User: My target is a putative sterol carrier protein from Desulfitobacterium: MNSPKALMDDFIKKTEEKAELTSSINGVYQYDFSASDHGVWSVTFENGKAVYKEGEVQDPVVTIKAKFDTFVDFYQGKLNAMSAVMTGKIKIKGNMSAAMKMQQFL

My starting binder is this nanobody: QVQLVESGGGLVQAGGSLRLSCAASGFTVSSYNMAWFRRAPGKEREFVAAILKKGGKTYYTDSVKGRFTISRDHAKNTVSLQMNSLRPEDTAVYYCARVNLNLWMNEDDKNYYWGQGTRVTVSA

Here is the predicted structure of the unmutated complex.
Amino acid sequence: MNSPKALMDDFIKKTEEKAELTSSINGVYQYDFSASDHGVWSVTFENGKAVYKEGEVQDPVVTIKAKFDTFVDFYQGKLNAMSAVMTGKIKIKGNMSAAMKMQQFL
Amino acid sequence: QVQLVESGGGLVQAGGSLRLSCAASGFTVSSYNMAWFRRAPGKEREFVAAILKKGGKTYYTDSVKGRFTISRDHAKNTVSLQMNSLRPEDTAVYYCARVNLNLWMNEDDKNYYWGQGTRVTVSA
């Protein structure tokens, strides 16, 4: 993964592979990679579908903040989710349980 | 005044077991997220295990899953770490912490409270 768009494209594929999980989720999940100059992104879950966009959203159910390369390590299974949170490598604002549920796609 | 005191460390052969204990004062352990961290020589402090205040849900770093168990005792106001099937790479100073997961921008937050640590040495 060399860009947020590439990561988001792959994530959407994972959400399509796990349709029941995707259908159980509603809301906007914000991914803030701005600390590494990779922008702010979001994934909207609605009606059993997930779509992404670049750009800050005003009222996400959760924001996950990390340097992009750190998030890629987590996404690829190289970094334990709670370990990342507890050491400050990944920061979560909002519903922690909702954020941790996202790792079920991975 | 918040204080955390770890005990139960020592020298153990690989494959052995130890039980660490963390006595808390100044707060009720079940009302906070509690965690164990460890620091091996020359390395940064790393997450080991956590028990969350809500529902008592537990989390573990991958290298200790299935071997370590975090628990808490409300009556004694303690948090424990049962460590089984110990390996030389588990050698470290182990720290108990009261952690705050609501702090958005603070990686090494002053609001985390740490114990002094207890040394665990696992010989090959």
């Amino acid at each position: 993964m060399n860009s947020p768009k590439a990561l988001m494209d792959d994530f959407i594929k994972k959400t399509e592979e796990k349709a029941e999980l995707t259908s159980s989720i509603n809301g906007v999940y914000q991914y803030d990679f701005s600390a590494s100059d990779h922008g702010v992104w979001s994934v909207t879950f609605e009606n059993g579908k997930a779509v992404y966009k670049e750009g800050e959203v005003q009222d996400p159910v959760v924001t996950i903040k990390a340097k992009f390369d750190t998030f890629v390590d987590f996404y690829q299974g190289k970094l334990n989710a709670m370990s990342a949170v507890m050491t400050g490598k990944i920061k979560i604002k909002g519903n922690m349980s909702a954020a941790m549920k996202m790792q079920q796609f991975l | 005044q918040v204080q955390l005191v770890e005990s139960g460390g020592g020298l153990v052969q690989a494959g052995g077991s130890l039980r660490l204990s963390c006595a808390a004062s100044g707060f009720t352990v079940s009302s906070y997220n509690m965690a164990w961290f460890r620091r091996a020589p020359g390395k940064e402090r790393e997450f080991v295990a956590a028990i969350l205040k809500k529902g008592g849900k537990t989390y573990y770093t991958d290298s200790v899953k299935g071997r370590f168990t975090i628990s808490r005792d409300h009556a004694k106001n303690t948090v424990s770490l049962q460590m089984n099937s110990l390996r030389p790479e588990d050698t470290a100073v182990y720290y108990c912490a009261r952690v705050n997961l609501n702090l958005w921008m603070n990686e090494d937050d002053k609001n985390y409270y740490w114990g002094q640590g207890t040394r665990v040495t696992v010989s090959a």

How does it sit?

Advisor: All structures and outcomes here are computed predictions, not assay results. Numbering is sequential along each chain.

The binder's Ala35, Phe37, Phe47, Val99 and Leu101 surround target Met86. Binder Tyr59 lies against target Met82 and Met100, while binder Asp62 and the Tyr60 backbone hydrogen-bond to target Asn80. In CDR3, Trp104 covers target Thr63, Lys65, Lys91 and Lys93, and binder Glu107 forms a salt bridge with that Lys91.

User: Would threonine in place of Ala50, arginine in place of Tyr59 and asparagine in place of Tyr112 make the binder better?

Advisor: Probably not; it looks far worse, with no reliable pose. All three original residues touch target methionines, Ala50 and Tyr112 only lightly, so polar replacements may suit that greasy surface poorly.

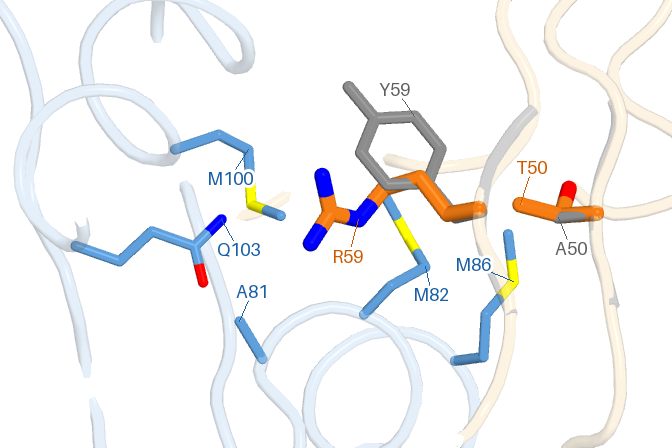
Arg59 and Thr50 (orange; old side chains gray), overlaid on the earlier pose beside target Ala81, Met82, Met86, Met100 and Gln103 (blue). Each close-up shows one of several predicted models, with close polar atoms joined by dashes; some don't hold up in repeat predictions, and the text doesn't count them.

User: What do tryptophan in place of Leu101 and arginine in place of Tyr112 do to the interaction?

Advisor: They are predicted to loosen it greatly, leaving the pose uncertain. Leu101 fits against target Met86 and Met96; tryptophan may crowd them, while arginine brings charge near Met86.

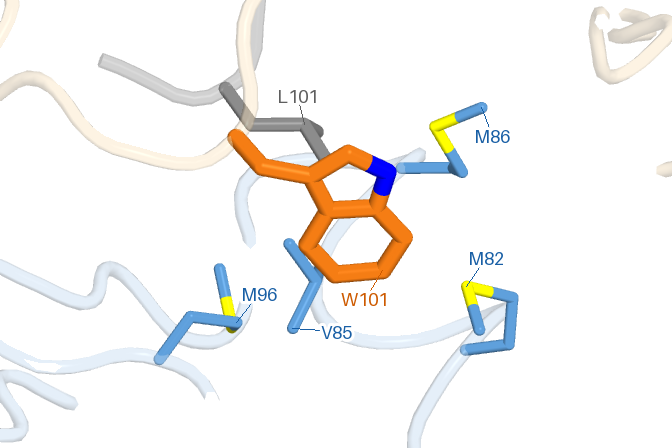
Trp101 with target Met82, Val85, Met86 and Met96.

User: I might order tryptophan in place of Tyr59 with tyrosine in place of both Trp104 and Met105. Does this candidate bind better or worse?

Advisor: Worse; predicted binding drops, and no dependable pose emerges. Two aromatic contacts change together, along with Met105's light touch on target Lys91, so the cause is unclear.

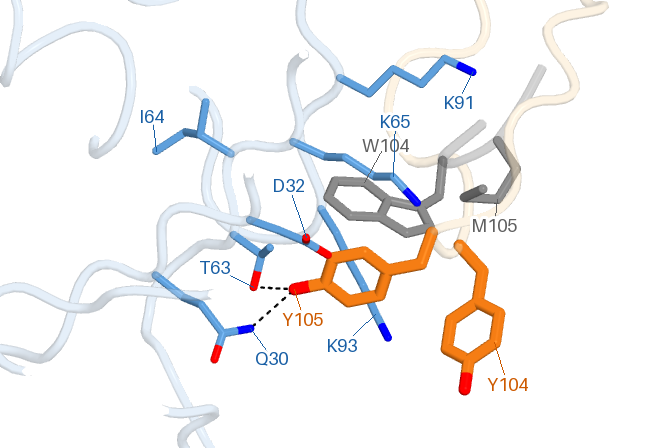
Tyr104 and Tyr105 with target Gln30, Asp32, Thr63, Ile64, Lys65, Lys91 and Lys93.

User: Evaluate methionine in place of Asn33, glycine in place of Asn102 and aspartate in place of Leu103.

Advisor: This candidate probably outperforms the start and becomes the running best. None of the replaced residues holds a steady contact. Now Met33 meets target Met86 as binder Leu101 releases it, Asp103 grazes target Lys93, and binder Leu52 reaches target Met96. The hydrophobic packing may help, though no edit is isolated.

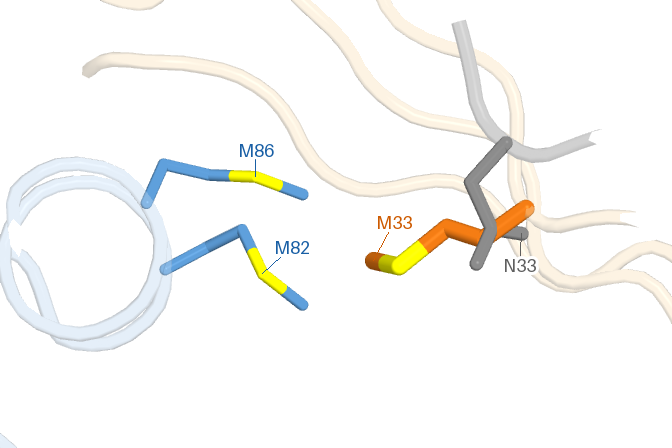
Met33 with target Met82 and Met86.

User: How do tryptophan in place of Tyr59 and glutamine in place of Asp103 alter recognition?

Advisor: Predicted recognition worsens sharply, without a trustworthy pose. Tryptophan may fit target Met82 and Met100 less well than tyrosine, and glutamine removes a negative charge near target Lys93.

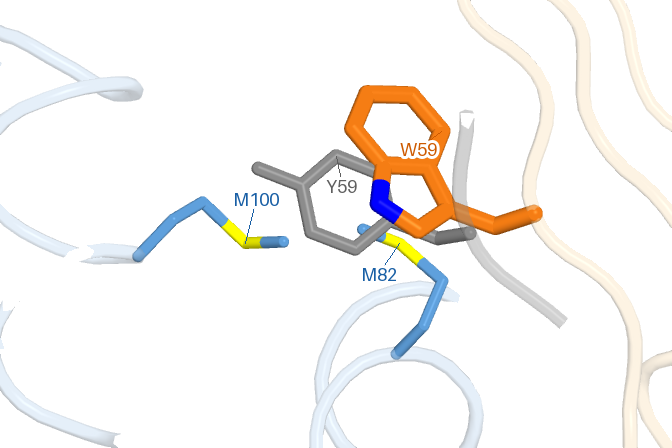
Trp59 with target Met82 and Met100.

User: Is the candidate with asparagine in place of Leu101 and leucine in place of Asp103 worse than the running best?

Advisor: Yes, it is predicted to be far worse, and its placement is unresolved. Leu101 rests on target Val85 and Met96, nonpolar partners that probably suit asparagine poorly. The charge near target Lys93 also goes.

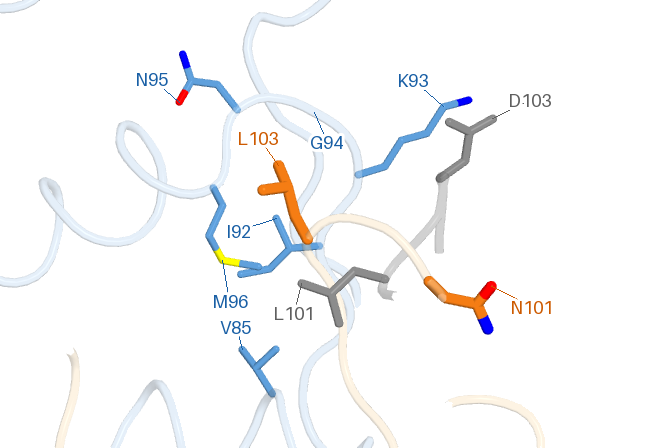
Leu103 and Asn101 overlaid on the earlier pose, with target Val85, Ile92, Lys93, Gly94, Asn95 and Met96.

User: Would histidine in place of Glu107 and methionine in place of Tyr112 improve the binder?

Advisor: Probably not; it looks about unchanged, so neither is kept. His107 only brushes target Gly88, giving up the Lys91 salt bridge, and Met112 loses tyrosine's hydrogen bond to the target's Met86 backbone. Both bonds seem dispensable here.

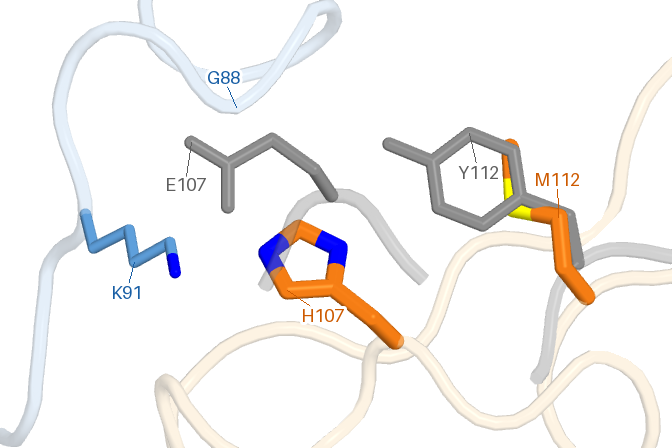
His107 and Met112 with target Gly88 and Lys91, the old binder overlaid on the new pose.

User: Say what glutamine in place of Lys57 and aspartate in place of Asn111 do to the interaction.

Advisor: They tighten the modelled interaction, and both carry forward. Neither position steadily touches the target before or after, so contacts don't explain the gain.

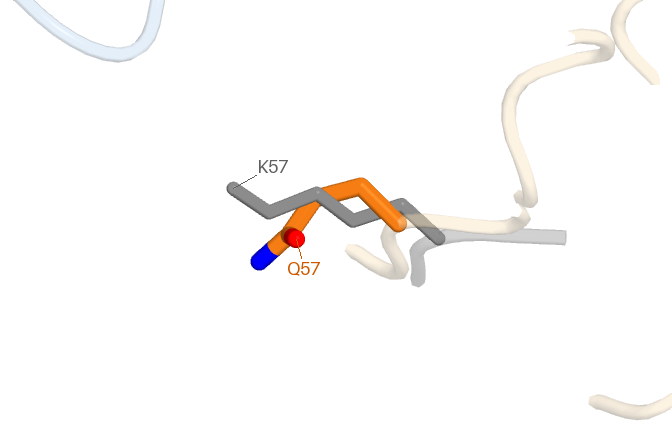
Gln57, with no target residue close enough to draw.

User: Suppose I order leucine in place of Val99, methionine in place of Asp103 and serine in place of Trp104. Better or worse?

Advisor: Much worse; expected binding drops, with no convincing pose. Leucine may crowd target Met86 where valine fits. The other edits remove a charge and a ring beside target Lys93, so blame cannot be assigned.

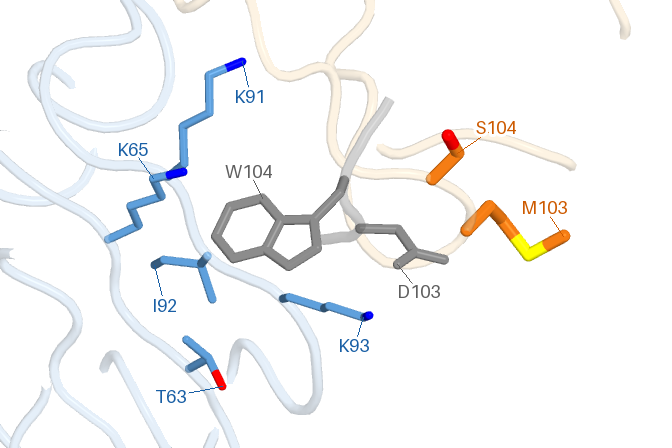
Ser104 and Met103 with target Thr63, Lys65, Lys91, Ile92 and Lys93.

User: Evaluate isoleucine in place of both Gly102 and Asp103, with arginine in place of Tyr112.

Advisor: It probably underperforms the running best by a wide margin. Gly102's backbone hydrogen bond to target Gly94 disappears, as does Tyr112's bond to target Met86, and binder Leu52 leaves target Met96. None of the new residues makes steady contact; branched isoleucines may restrict the loop's shape.

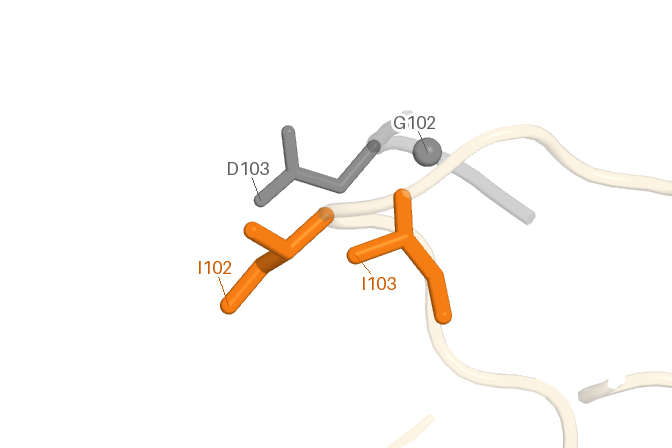
Ile102 and Ile103, the old binder overlaid on the new pose, with no target residue near enough to draw.

User: How do aspartate in place of Trp104 and serine in place of Met105 alter recognition?

Advisor: Predicted recognition improves greatly, making this the running best. Tryptophan's broad contact vanishes and neither new residue steadily touches the target, but binder Asp103 now hydrogen-bonds to the backbone of target Gly94 and Asn95. Together, the smaller polar residues may let the loop settle there.

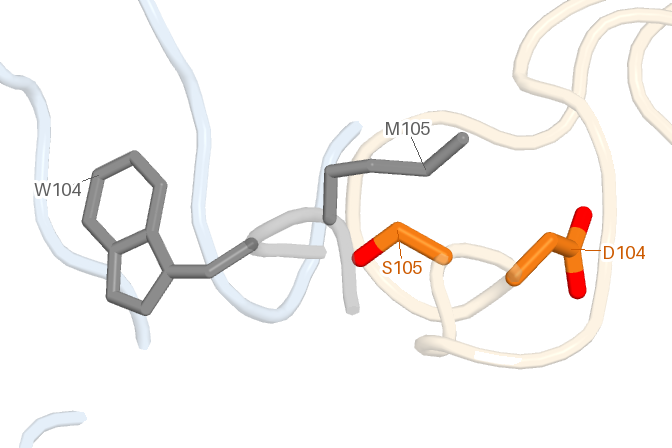
Asp104 and Ser105, the old binder overlaid on the new pose, with no target residue within drawing range.

User: Is binding worse with asparagine in place of Gly102 and leucine in place of Asp103?

Advisor: Yes, it is computed to be far worse. Asn102 bonds to target Gly94, but Leu103 trades aspartate's bonds for a backbone bond to target Ile92, and binder Tyr112 stops packing against target Met86. Contacts gained elsewhere apparently don't compensate.

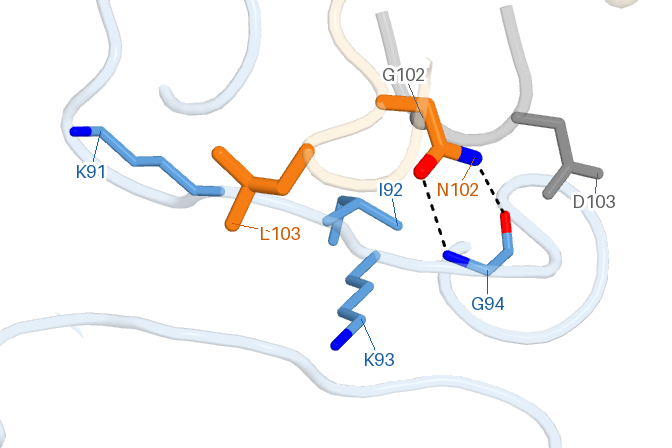
Leu103 and Asn102 with target Lys91, Ile92, Lys93 and Gly94, the old binder overlaid on the new pose.

User: Would glycine in place of Ala50 and alanine in place of Gln57 make it better?

Advisor: Probably not; it looks far worse and lacks a reliable pose. Ala50 only skims target Met82 and Met86, and Gln57 has no steady partner, so contacts explain little. Glycine might destabilize the binder's strand.

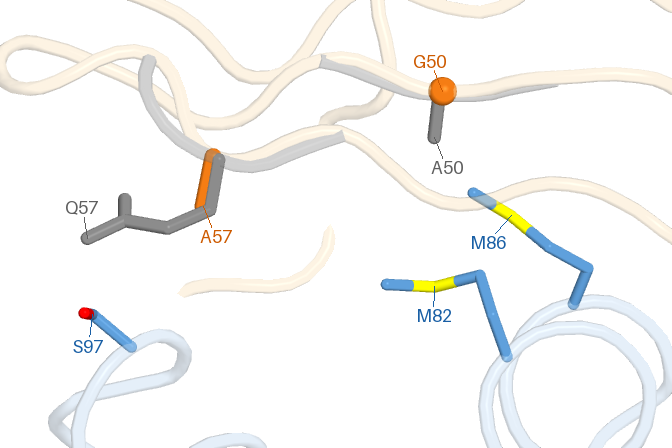
Gly50 and Ala57 overlaid on the earlier pose, with target Met82, Met86 and Ser97.

User: What do valine in place of Ala50, tyrosine in place of Leu101 and isoleucine in place of Asp103 do?

Advisor: They loosen the predicted interaction considerably. Val50 presses more fully on target Met82 and Met86, but Tyr101 lies against target Lys91 instead of the methionines. Ile103 packs broadly yet loses aspartate's hydrogen bonds, and binder Tyr112 loses its packing on target Met86.

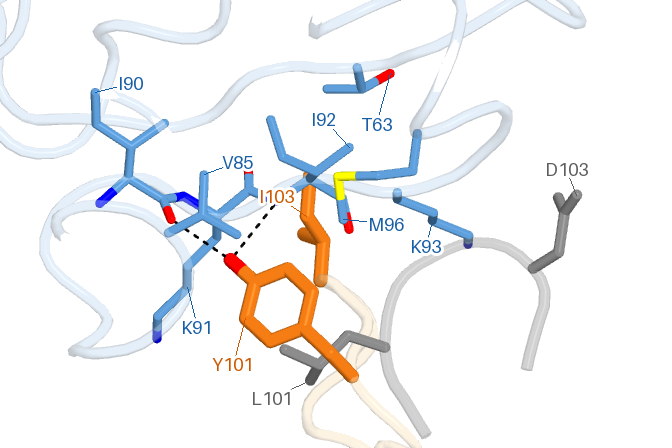
Ile103 and Tyr101 with target Thr63, Val85, Ile90, Lys91, Ile92, Lys93 and Met96, the old binder overlaid on the new pose.

User: I'm considering leucine in place of Met33 and valine in place of Leu101. Does that bind better or worse?

Advisor: Far worse; modelled binding drops. Leu33 keeps target Met86 but misses Met96, perhaps lacking methionine's reach. Val101 sits against target Val85 and Met96, while binder Tyr112 again loses its packing.

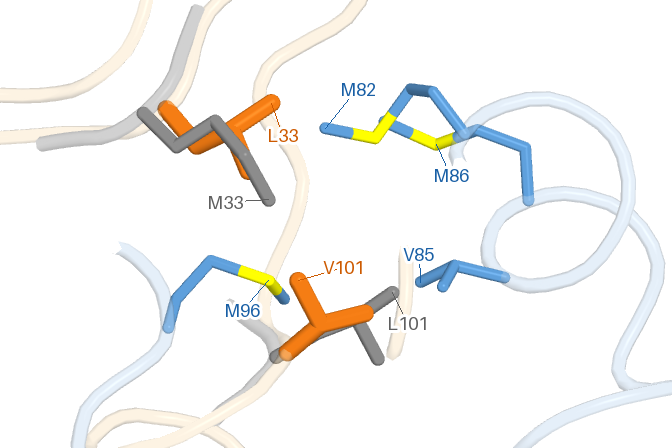
Leu33 and Val101 with target Met82, Val85, Met86 and Met96.

User: Evaluate asparagine in place of Tyr59, phenylalanine in place of Leu101 and arginine in place of Gly102.

Advisor: This candidate probably falls far below the running best, and its pose shifts. Asn59 exchanges target Met100 for a hydrogen bond to target Gln103, Phe101 meets target Val85 and Met96, and Arg102 finds no steady partner. Despite new bonds from binder Asn106, binder Met33 leaves target Met86 and binder Asp103 loses its hydrogen bonds.

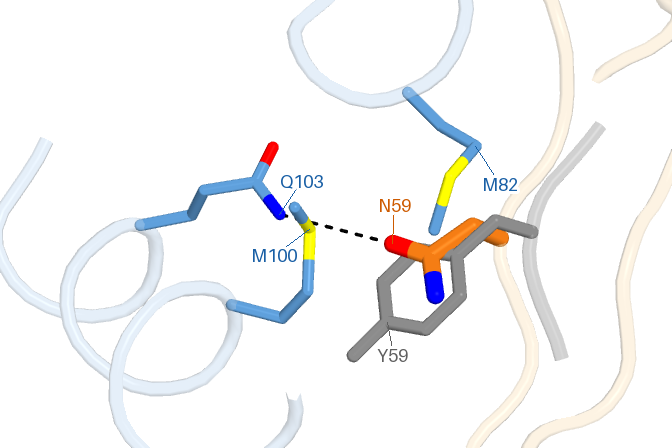
Asn59 with target Met82, Met100 and Gln103.

User: Which design is best overall, and what does this target want?

Advisor: The best carries Met33, Gln57, Gly102, Asp103, Asp104, Ser105 and Asp111. It has a confidently modelled interface and is predicted to bind far better than the start: QVQLVESGGGLVQAGGSLRLSCAASGFTVSSYMMAWFRRAPGKEREFVAAILKKGGQTYYTDSVKGRFTISRDHAKNTVSLQMNSLRPEDTAVYYCARVNLGDDSNEDDKDYYWGQGTRVTVSA

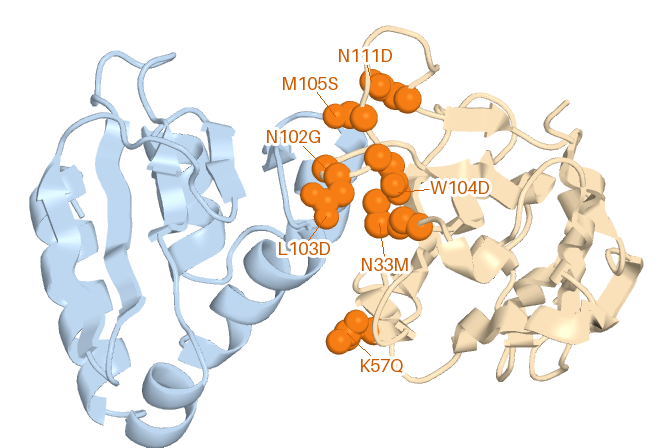
The final complex, target pale blue and binder pale orange, with side chains changed from the start as orange spheres.

The predictions favor a hydrophobic cradle for target Met86, built from binder Met33, Phe37, Phe47, Val99 and Tyr112, with Met33 also reaching target Met96. They favor keeping binder Tyr59 against target Met82 and Met100, and binder Tyr60 and Asp62 bonded to target Asn80. In CDR3, they favor Leu101 followed by glycine and small polar residues, with Asp103 bonding to the backbone of target Gly94 and Asn95.

They disfavor candidates that replace binder Ala50, Tyr59 or Leu101, enlarge Gly102, or make position 103 hydrophobic. Because these edits come in combinations, the preference at any single position remains an inference.